Tuning a nanobody against an ABC transporter

The starting design is a nanobody that sets all three CDR loops against a patch of loops and helices on an ABC transporter from Proteiniborus ethanoligenes. Every structure and outcome here is a computed prediction, untested by experiment.

Target, possibly a single domain: MRQDAILFEDTLRNNITMYQDVPDEKVISILSKVGLDSYANHDSLDMLILEGGTNLSGGEKRRVTLARSCLYS

Starting design: QVQLQESGGGLVQAGGSLRLSCAASGRTRYLANVGWFRQAPGKEREFVAAVGWESDSTYYADSVKGRFTISRDNAKNTVFLQMNSLKPEDTAVYYCAGSVRFSISPEEELYDYWGKGTQVTVSS

Here is the predicted structure of the unmutated complex.
């Protein structure tokens, strides 16, 4: 299944945590780990991802889905 | 569905300072970045600076680094451009522009919303 490849219209936080109760500090740490340092802060977690990640570059899409995968592995 | 309105332009002597404001209204949650472009008579519009709407990320054109500072006030949905050490070559119409893209870019084609512009004139 491609759950880790699907981005939906919601915040960066929710696209990574999939609505689980995960401390922001852990989400931020994972963002740094996958090379999204520019967004590894509390304010960026509220940035809106558009349906299918259409407002992200291909590299950003891959790293956000990687961040989701790292959180649950 | 996002409206941008510039203010603060005017006439200033070389070496002086001026502060531009860009007020955003409408569906501002869709904004990821807000920036400034400028266009002098007979020239192409060029990127000046941008800041993340939600983040602290900033990016400046080389020609303004050290002289201009971009900042935001989230409570007022406003982005500011503080312009110090102004030169006659800074004379232009300054446009506020907003993008839904996460990455800040100097490419005007990636900006989705535009203000009407405000004139800045720097006299020698």
């Amino acid at each position: 299944m491609r759950q880790d490849a699907i981005l939906f219209e919601d915040t960066l936080r929710n696209n990574i945590t999939m609505y689980q109760d995960v401390p922001d500090e852990k989400v931020i740490s994972i963002l740094s780990k996958v090379g999204l340092d520019s967004y590894a802060n509390h304010d960026s977690l509220d940035m809106l991802i558009l349906e299918g990640g259409t407002n992200l570059s291909g590299g950003e899409k891959r790293r956000v889905t990687l961040a989701r995968s790292c959180l649950y592995s | 569905q996002v409206q941008l309105q510039e203010s603060g332009g005017g006439l200033v002597q070389a070496g002086g300072s001026l502060r531009l404001s860009c007020a955003a209204s409408g569906r501002t949650r869709y904004l990821a970045n807000v920036g400034w472009f400028r266009q002098a008579p007979g020239k192409e519009r060029e990127f000046v600076a941008a800041v993340g709407w939600e983040s602290d990320s900033t990016y400046y054109a080389d020609s303004v680094k050290g002289r201009f500072t971009i900042s935001r006030d989230n409570a007022k949905n406003t982005v500011f451009l503080q312009m110090n050490s102004l030169k006659p070559e800074d004379t232009a119409v300054y446009y506020c522009a907003g993008s839904v893209r996460f990455s800040i870019s100097p490419e005007e084609e990636l900006y989705d919303y535009w203000g009407k512009g405000t004139q800045v004139t720097v006299s020698s």

Numbering runs sequentially along each chain, not by an antibody scheme, and residues are the binder's unless marked as the target's. In CDR3, F102 nestles among target Y39, M47, L48, I49, N55 and L56, flanked by hydrogen bonds from V100 and S103. In CDR1, Y30 rests on target L48 and L50. In CDR2, E54 meets target M47, while framework R72 forms a salt bridge with target D43. Each mutant is made from the parent, the best design so far.

1. F102 lies in its largely hydrophobic site, and S103 hydrogen-bonds to target Y39 and E60. Does F102L+S103A reduce modelled affinity? Prediction: yes, it reduces it, and the parent stays. No reliable pose emerges; losing the ring, the hydroxyl or both may be responsible.

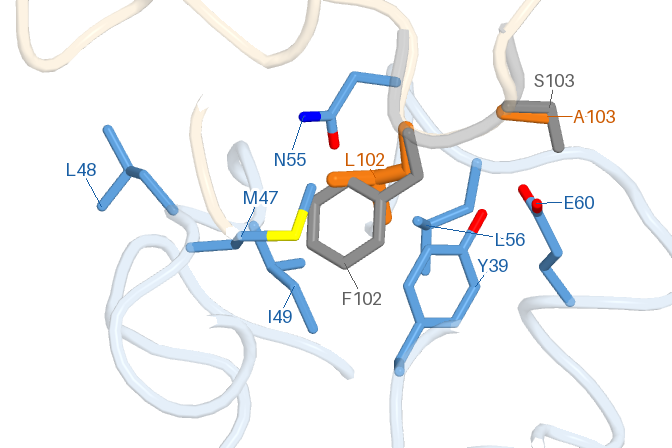
F102L+S103A overlaid on the parent's pose near target Y39 and E60, with old side chains gray, new ones orange and target residues blue. Dashes in these pictures mark polar contacts in a single prediction; the text follows the consensus of the predictions, so the two can differ.

2. S55 grazes target S44, and D56 sits near the like charge of target D43. Is S55R+D56G expected to strengthen, weaken or preserve binding? Prediction: it strengthens binding and becomes the parent. R55 hydrogen-bonds to the backbone of target S38 and lies against target Y39 and M47. G56 makes no lasting contact, and F102 loses its backbone bond to target Y39. Added packing, reduced repulsion or both could explain the gain.

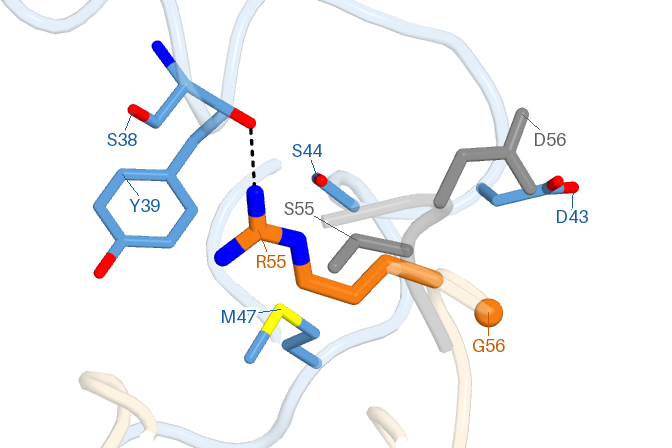
S55R+D56G beside target S38, Y39, D43 and M47.

3. R101, in CDR3, only brushes target N55. Is R101Q predicted to be a stronger binder than the parent, or a weaker one? Prediction: neither; it binds about equally and is not kept. Q101 settles against target N55, apparently adding little.

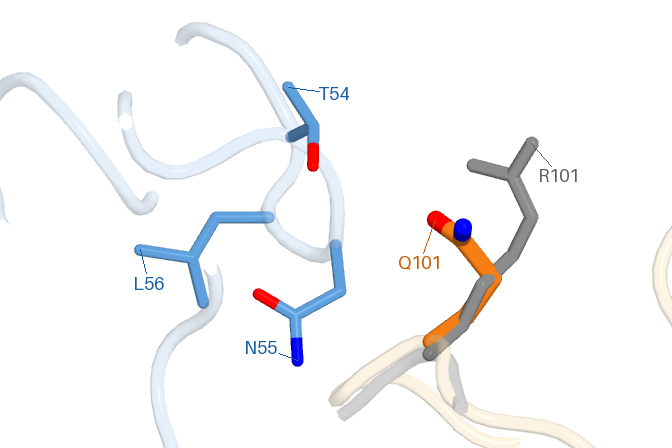
R101Q beside target T54, N55 and L56.

4. Does R101L, at that same light contact with target N55, reduce predicted affinity? Prediction: yes, sharply. The mutant has no dependable pose. Since glutamine is tolerated, this position may need a polar side chain.

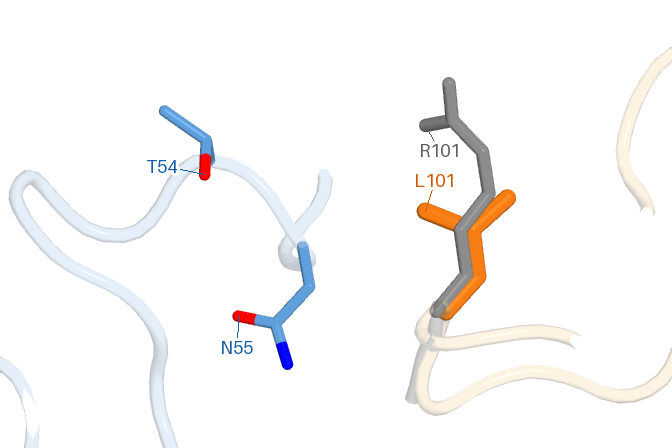
R101L near target T54 and N55.

5. R101G removes the side chain beside target N55 altogether. What is your estimate: is binding strengthened, weakened or preserved? Prediction: greatly weakened, with no clear placement. Glycine may loosen CDR3, though arginine's sparse contacts do not explain the loss.

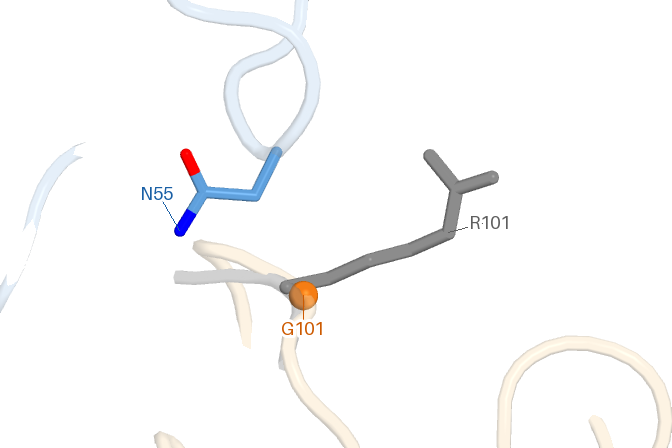
R101G overlaid on the parent's pose near target N55.

6. R55 touches target S38, Y39 and M47, while S103 bonds to target E60. Which better describes the modelled R55D+S103N mutant, a stronger binder or a weaker one? Prediction: a far weaker one, of uncertain pose. Aspartate may be repelled by the acidic target surface, and asparagine may not fit serine's space.

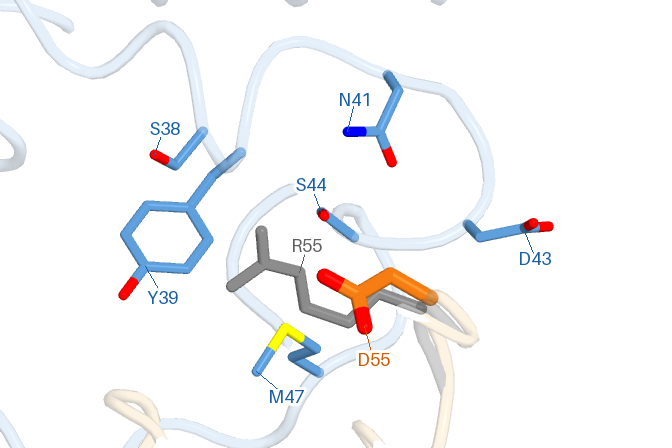
R55D near target S38, Y39, D43 and M47.

7. V100 leans on target L50 and makes a backbone hydrogen bond to target N55; R55 bonds to target S38. Does R55K+V100I reduce computed affinity? Prediction: yes, greatly, leaving no trustworthy pose. Charge and hydrophobicity are conserved, so shape or hydrogen-bonding geometry probably matters.

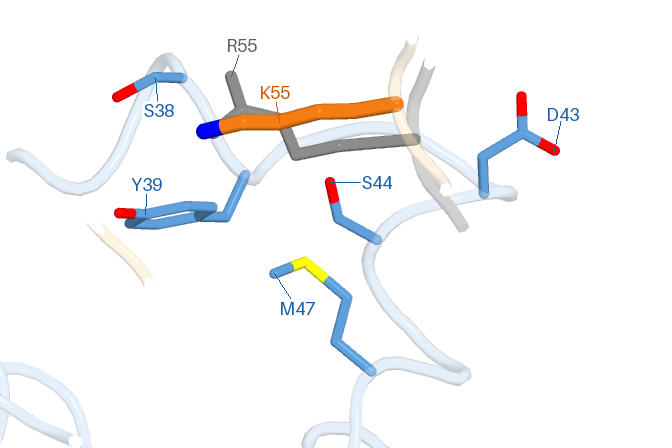
R55K near target S38, Y39 and M47.

8. F102Y adds a hydroxyl to the ring lying among target Y39, M47 and L56. Would you expect it to strengthen, weaken or preserve binding? Prediction: it weakens binding severely. The mutant cannot be placed reliably, perhaps because the site cannot house an extra polar group.

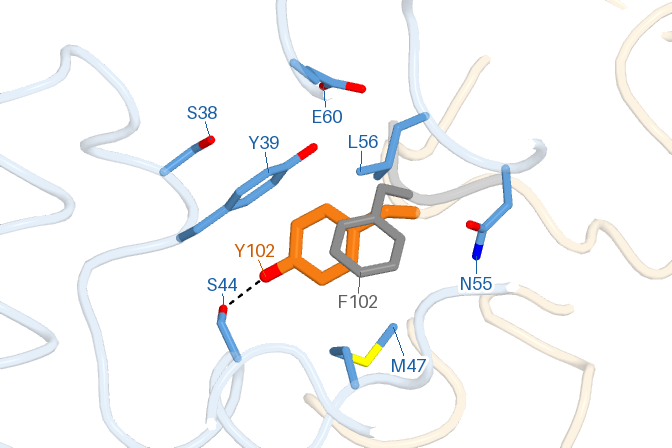
F102Y among target Y39, M47, N55 and L56.

9. Y30 bonds to target E9 and covers target L48 and L50; R55 spans target S38, Y39 and M47. Is Y30Q+R55L a stronger or weaker predicted binder than the parent? Prediction: a much weaker one, with its pose unresolved. Glutamine lacks the ring and leucine the hydrogen-bonding tip, and either loss could matter.

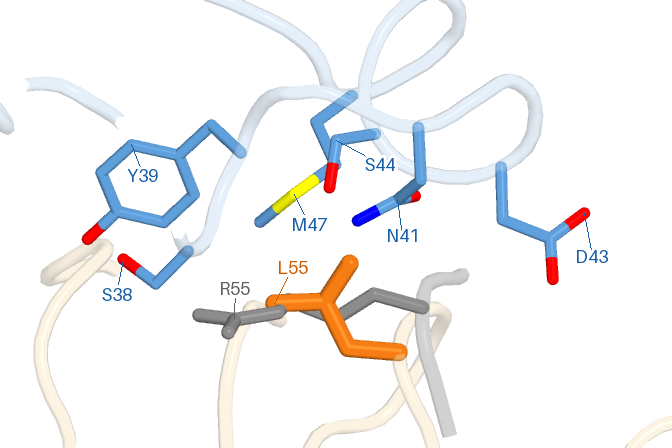
R55L near target S38, Y39 and M47.

10. V100 sits against target L50 and N55. Does V100I alone reduce modelled affinity? Prediction: yes, it reduces it. No firm pose results, suggesting little room for a larger side chain. The drop is smaller than for R55K+V100I, so lysine probably carries its own cost.

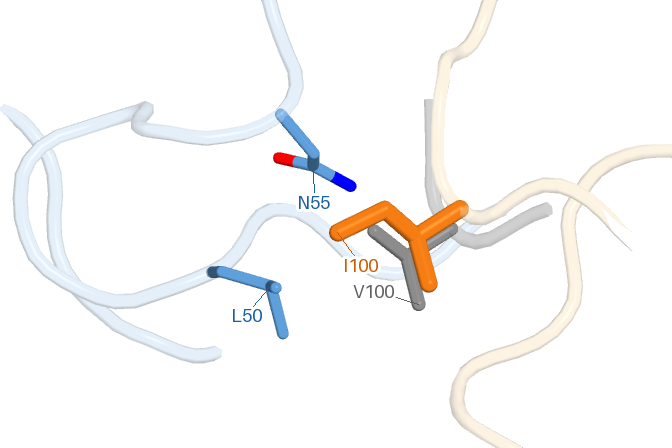
V100I beside target L50 and N55.

11. R29 forms a salt bridge with target E9, and Y30 hydrogen-bonds to the same residue. By your estimate, does R29N+Y30T strengthen, weaken or preserve binding? Prediction: it weakens binding. N29 skims target L48, and T30 still meets target L48 and L50, but neither bonds to target E9. R27 takes over the salt bridge, apparently without making up the loss.

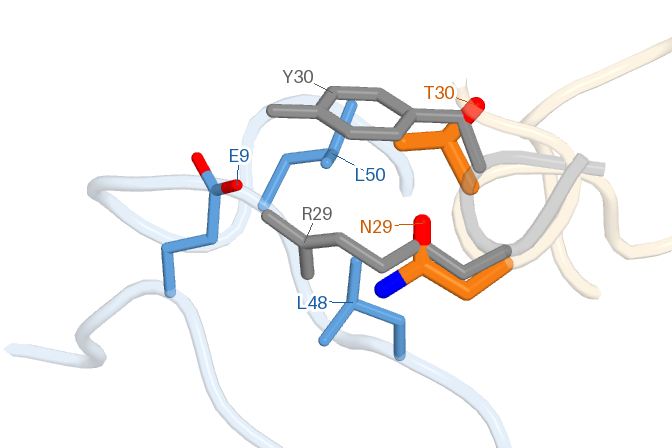
R29N+Y30T beside target E9, L48 and L50.

12. E54 rests on target M47. Which better describes the modelled E54L mutant, a stronger binder or a weaker one? Prediction: a far stronger binder, and the new parent. L54 lies against both target D46 and M47. Leucine likely suits the methionine while removing a negative charge near target D43 and D46.

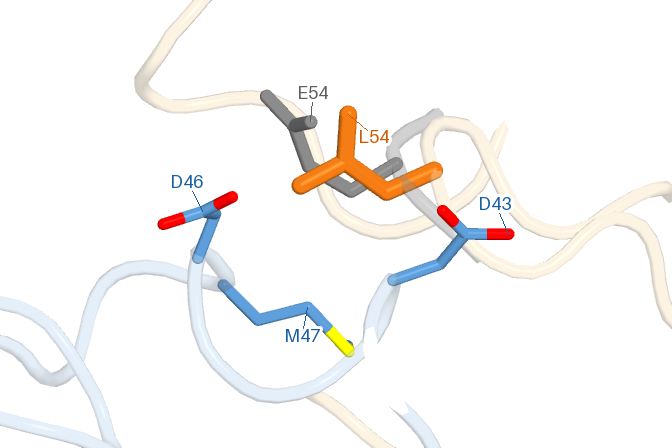
E54L beside target D43, D46 and M47.

13. Y30 engages target E9, L48 and L50, and L54 covers target D46 and M47. Does Y30N+L54K reduce predicted affinity? Prediction: yes, steeply. K54 keeps leucine's partners, whereas N30 retains only a faint touch on target L48. That points toward the lost tyrosine, although lysine may contribute.

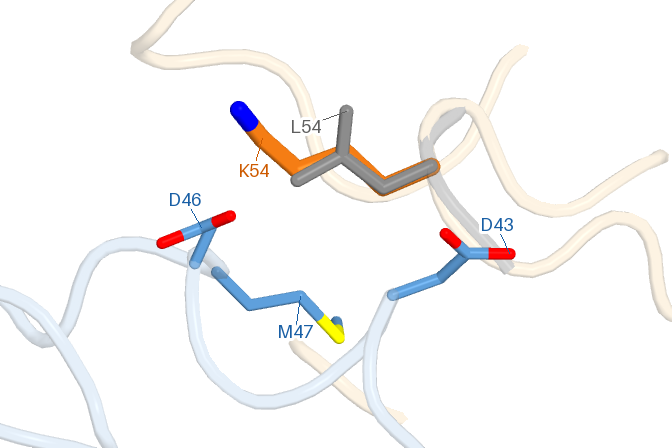
L54K beside target D43, D46 and M47.

14. V100 contacts target L50 and N55, while R101 grazes target T54 and N55. Is V100F+R101L expected to strengthen, weaken or preserve binding? Prediction: it weakens binding greatly, and no credible pose remains. This fits the earlier costs of added bulk at 100 and leucine at 101.

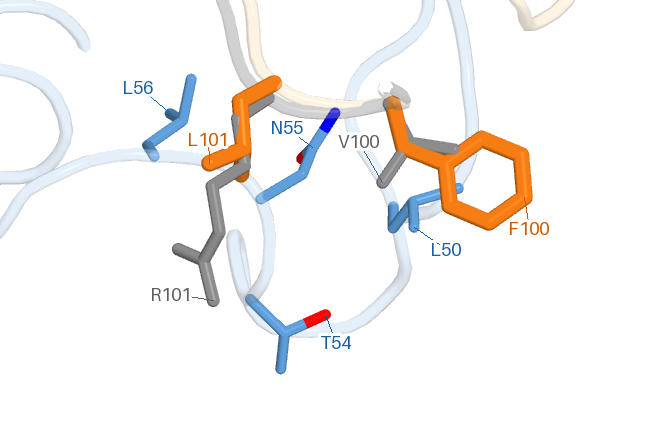
V100F+R101L overlaid on the parent's pose near target L50 and N55.

15. V100 and F102 together cover hydrophobic residues including target M47, L50 and L56. Is V100N+F102N a stronger or weaker computed binder than the parent? Prediction: a far weaker one, lacking a reliable pose. Polar amides are probably poor partners for this greasy surface.

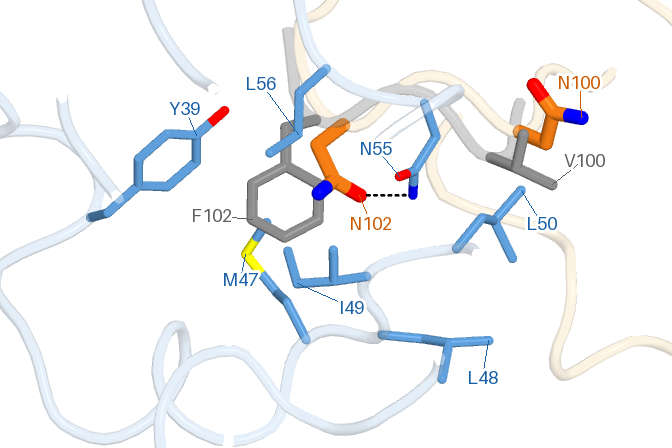
V100N+F102N among target Y39, M47, L50 and L56.

16. F102 occupies its usual site by target Y39 and L56, and S103 bonds to target E60. Does F102N+S103N reduce modelled affinity? Prediction: yes, heavily, and the placement is uncertain. Losing the ring is a plausible cause, though inseparable here from losing serine.

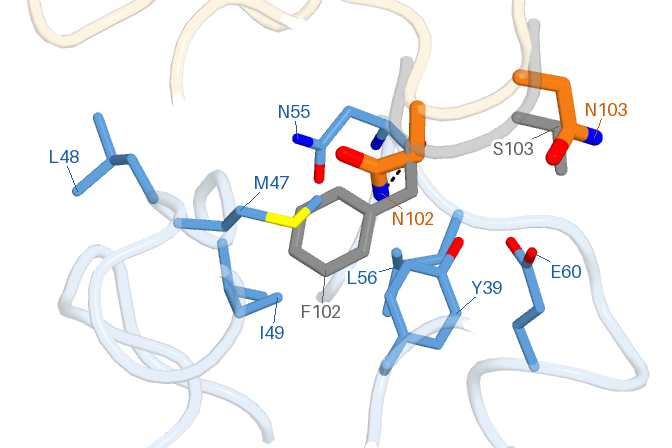
F102N+S103N among target Y39, L56 and E60.

17. G56 has no stable target contact, and R101 just reaches target T54 and N55. What is your estimate for G56D+R101Q: is binding strengthened, weakened or preserved? Prediction: strengthened, and both substitutions are kept. Q101 and F102 now press against target N55, and F102 regains its backbone bond to target Y39, although D56 again faces the like charge of target D43. CDR3 may be better seated, but R101Q alone is neutral in an earlier parent, so neither substitution earns sole credit.

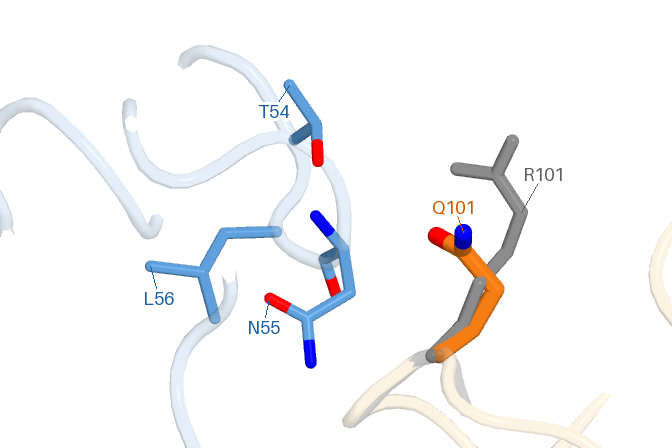
R101Q beside target T54, N55 and L56.

The best design overall is the start plus E54L+S55R+R101Q, with position 56 back to aspartate. It is predicted to bind far better than the start, through a confidently modelled interface.

Final design: QVQLQESGGGLVQAGGSLRLSCAASGRTRYLANVGWFRQAPGKEREFVAAVGWLRDSTYYADSVKGRFTISRDNAKNTVFLQMNSLKPEDTAVYYCAGSVQFSISPEEELYDYWGKGTQVTVSS

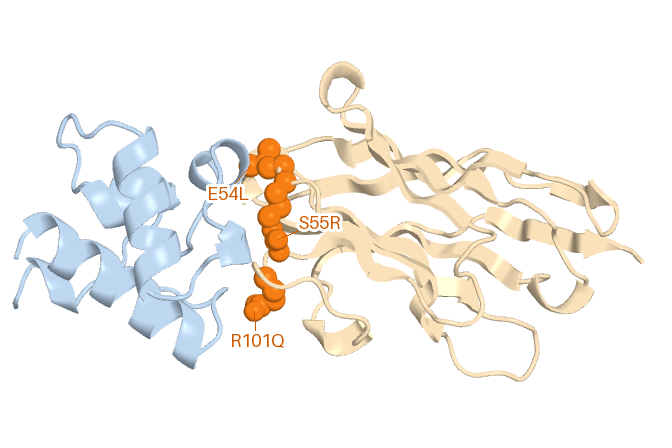
The whole final complex, with the target pale blue, the binder pale orange and side chains that differ from the start as orange spheres.

The predictions favor a binder centered on phenylalanine at 102, in the site lined by target Y39, M47 and L56. Around it they favor compact valine at 100, a long polar residue such as glutamine at 101, and serine at 103 to bond with target E60. In CDR2 they favor leucine at 54 against target D46 and M47, and arginine at 55 reaching the backbone of target S38. In CDR1 they favor tyrosine at 30, which both bonds to target E9 and covers target L48 and L50. The preferences at 30, 55 and 103 are less certain, resting on paired substitutions. The predictions argue against glutamate at 54, extra bulk at 100, leucine or glycine at 101, and even an added hydroxyl on the ring at 102.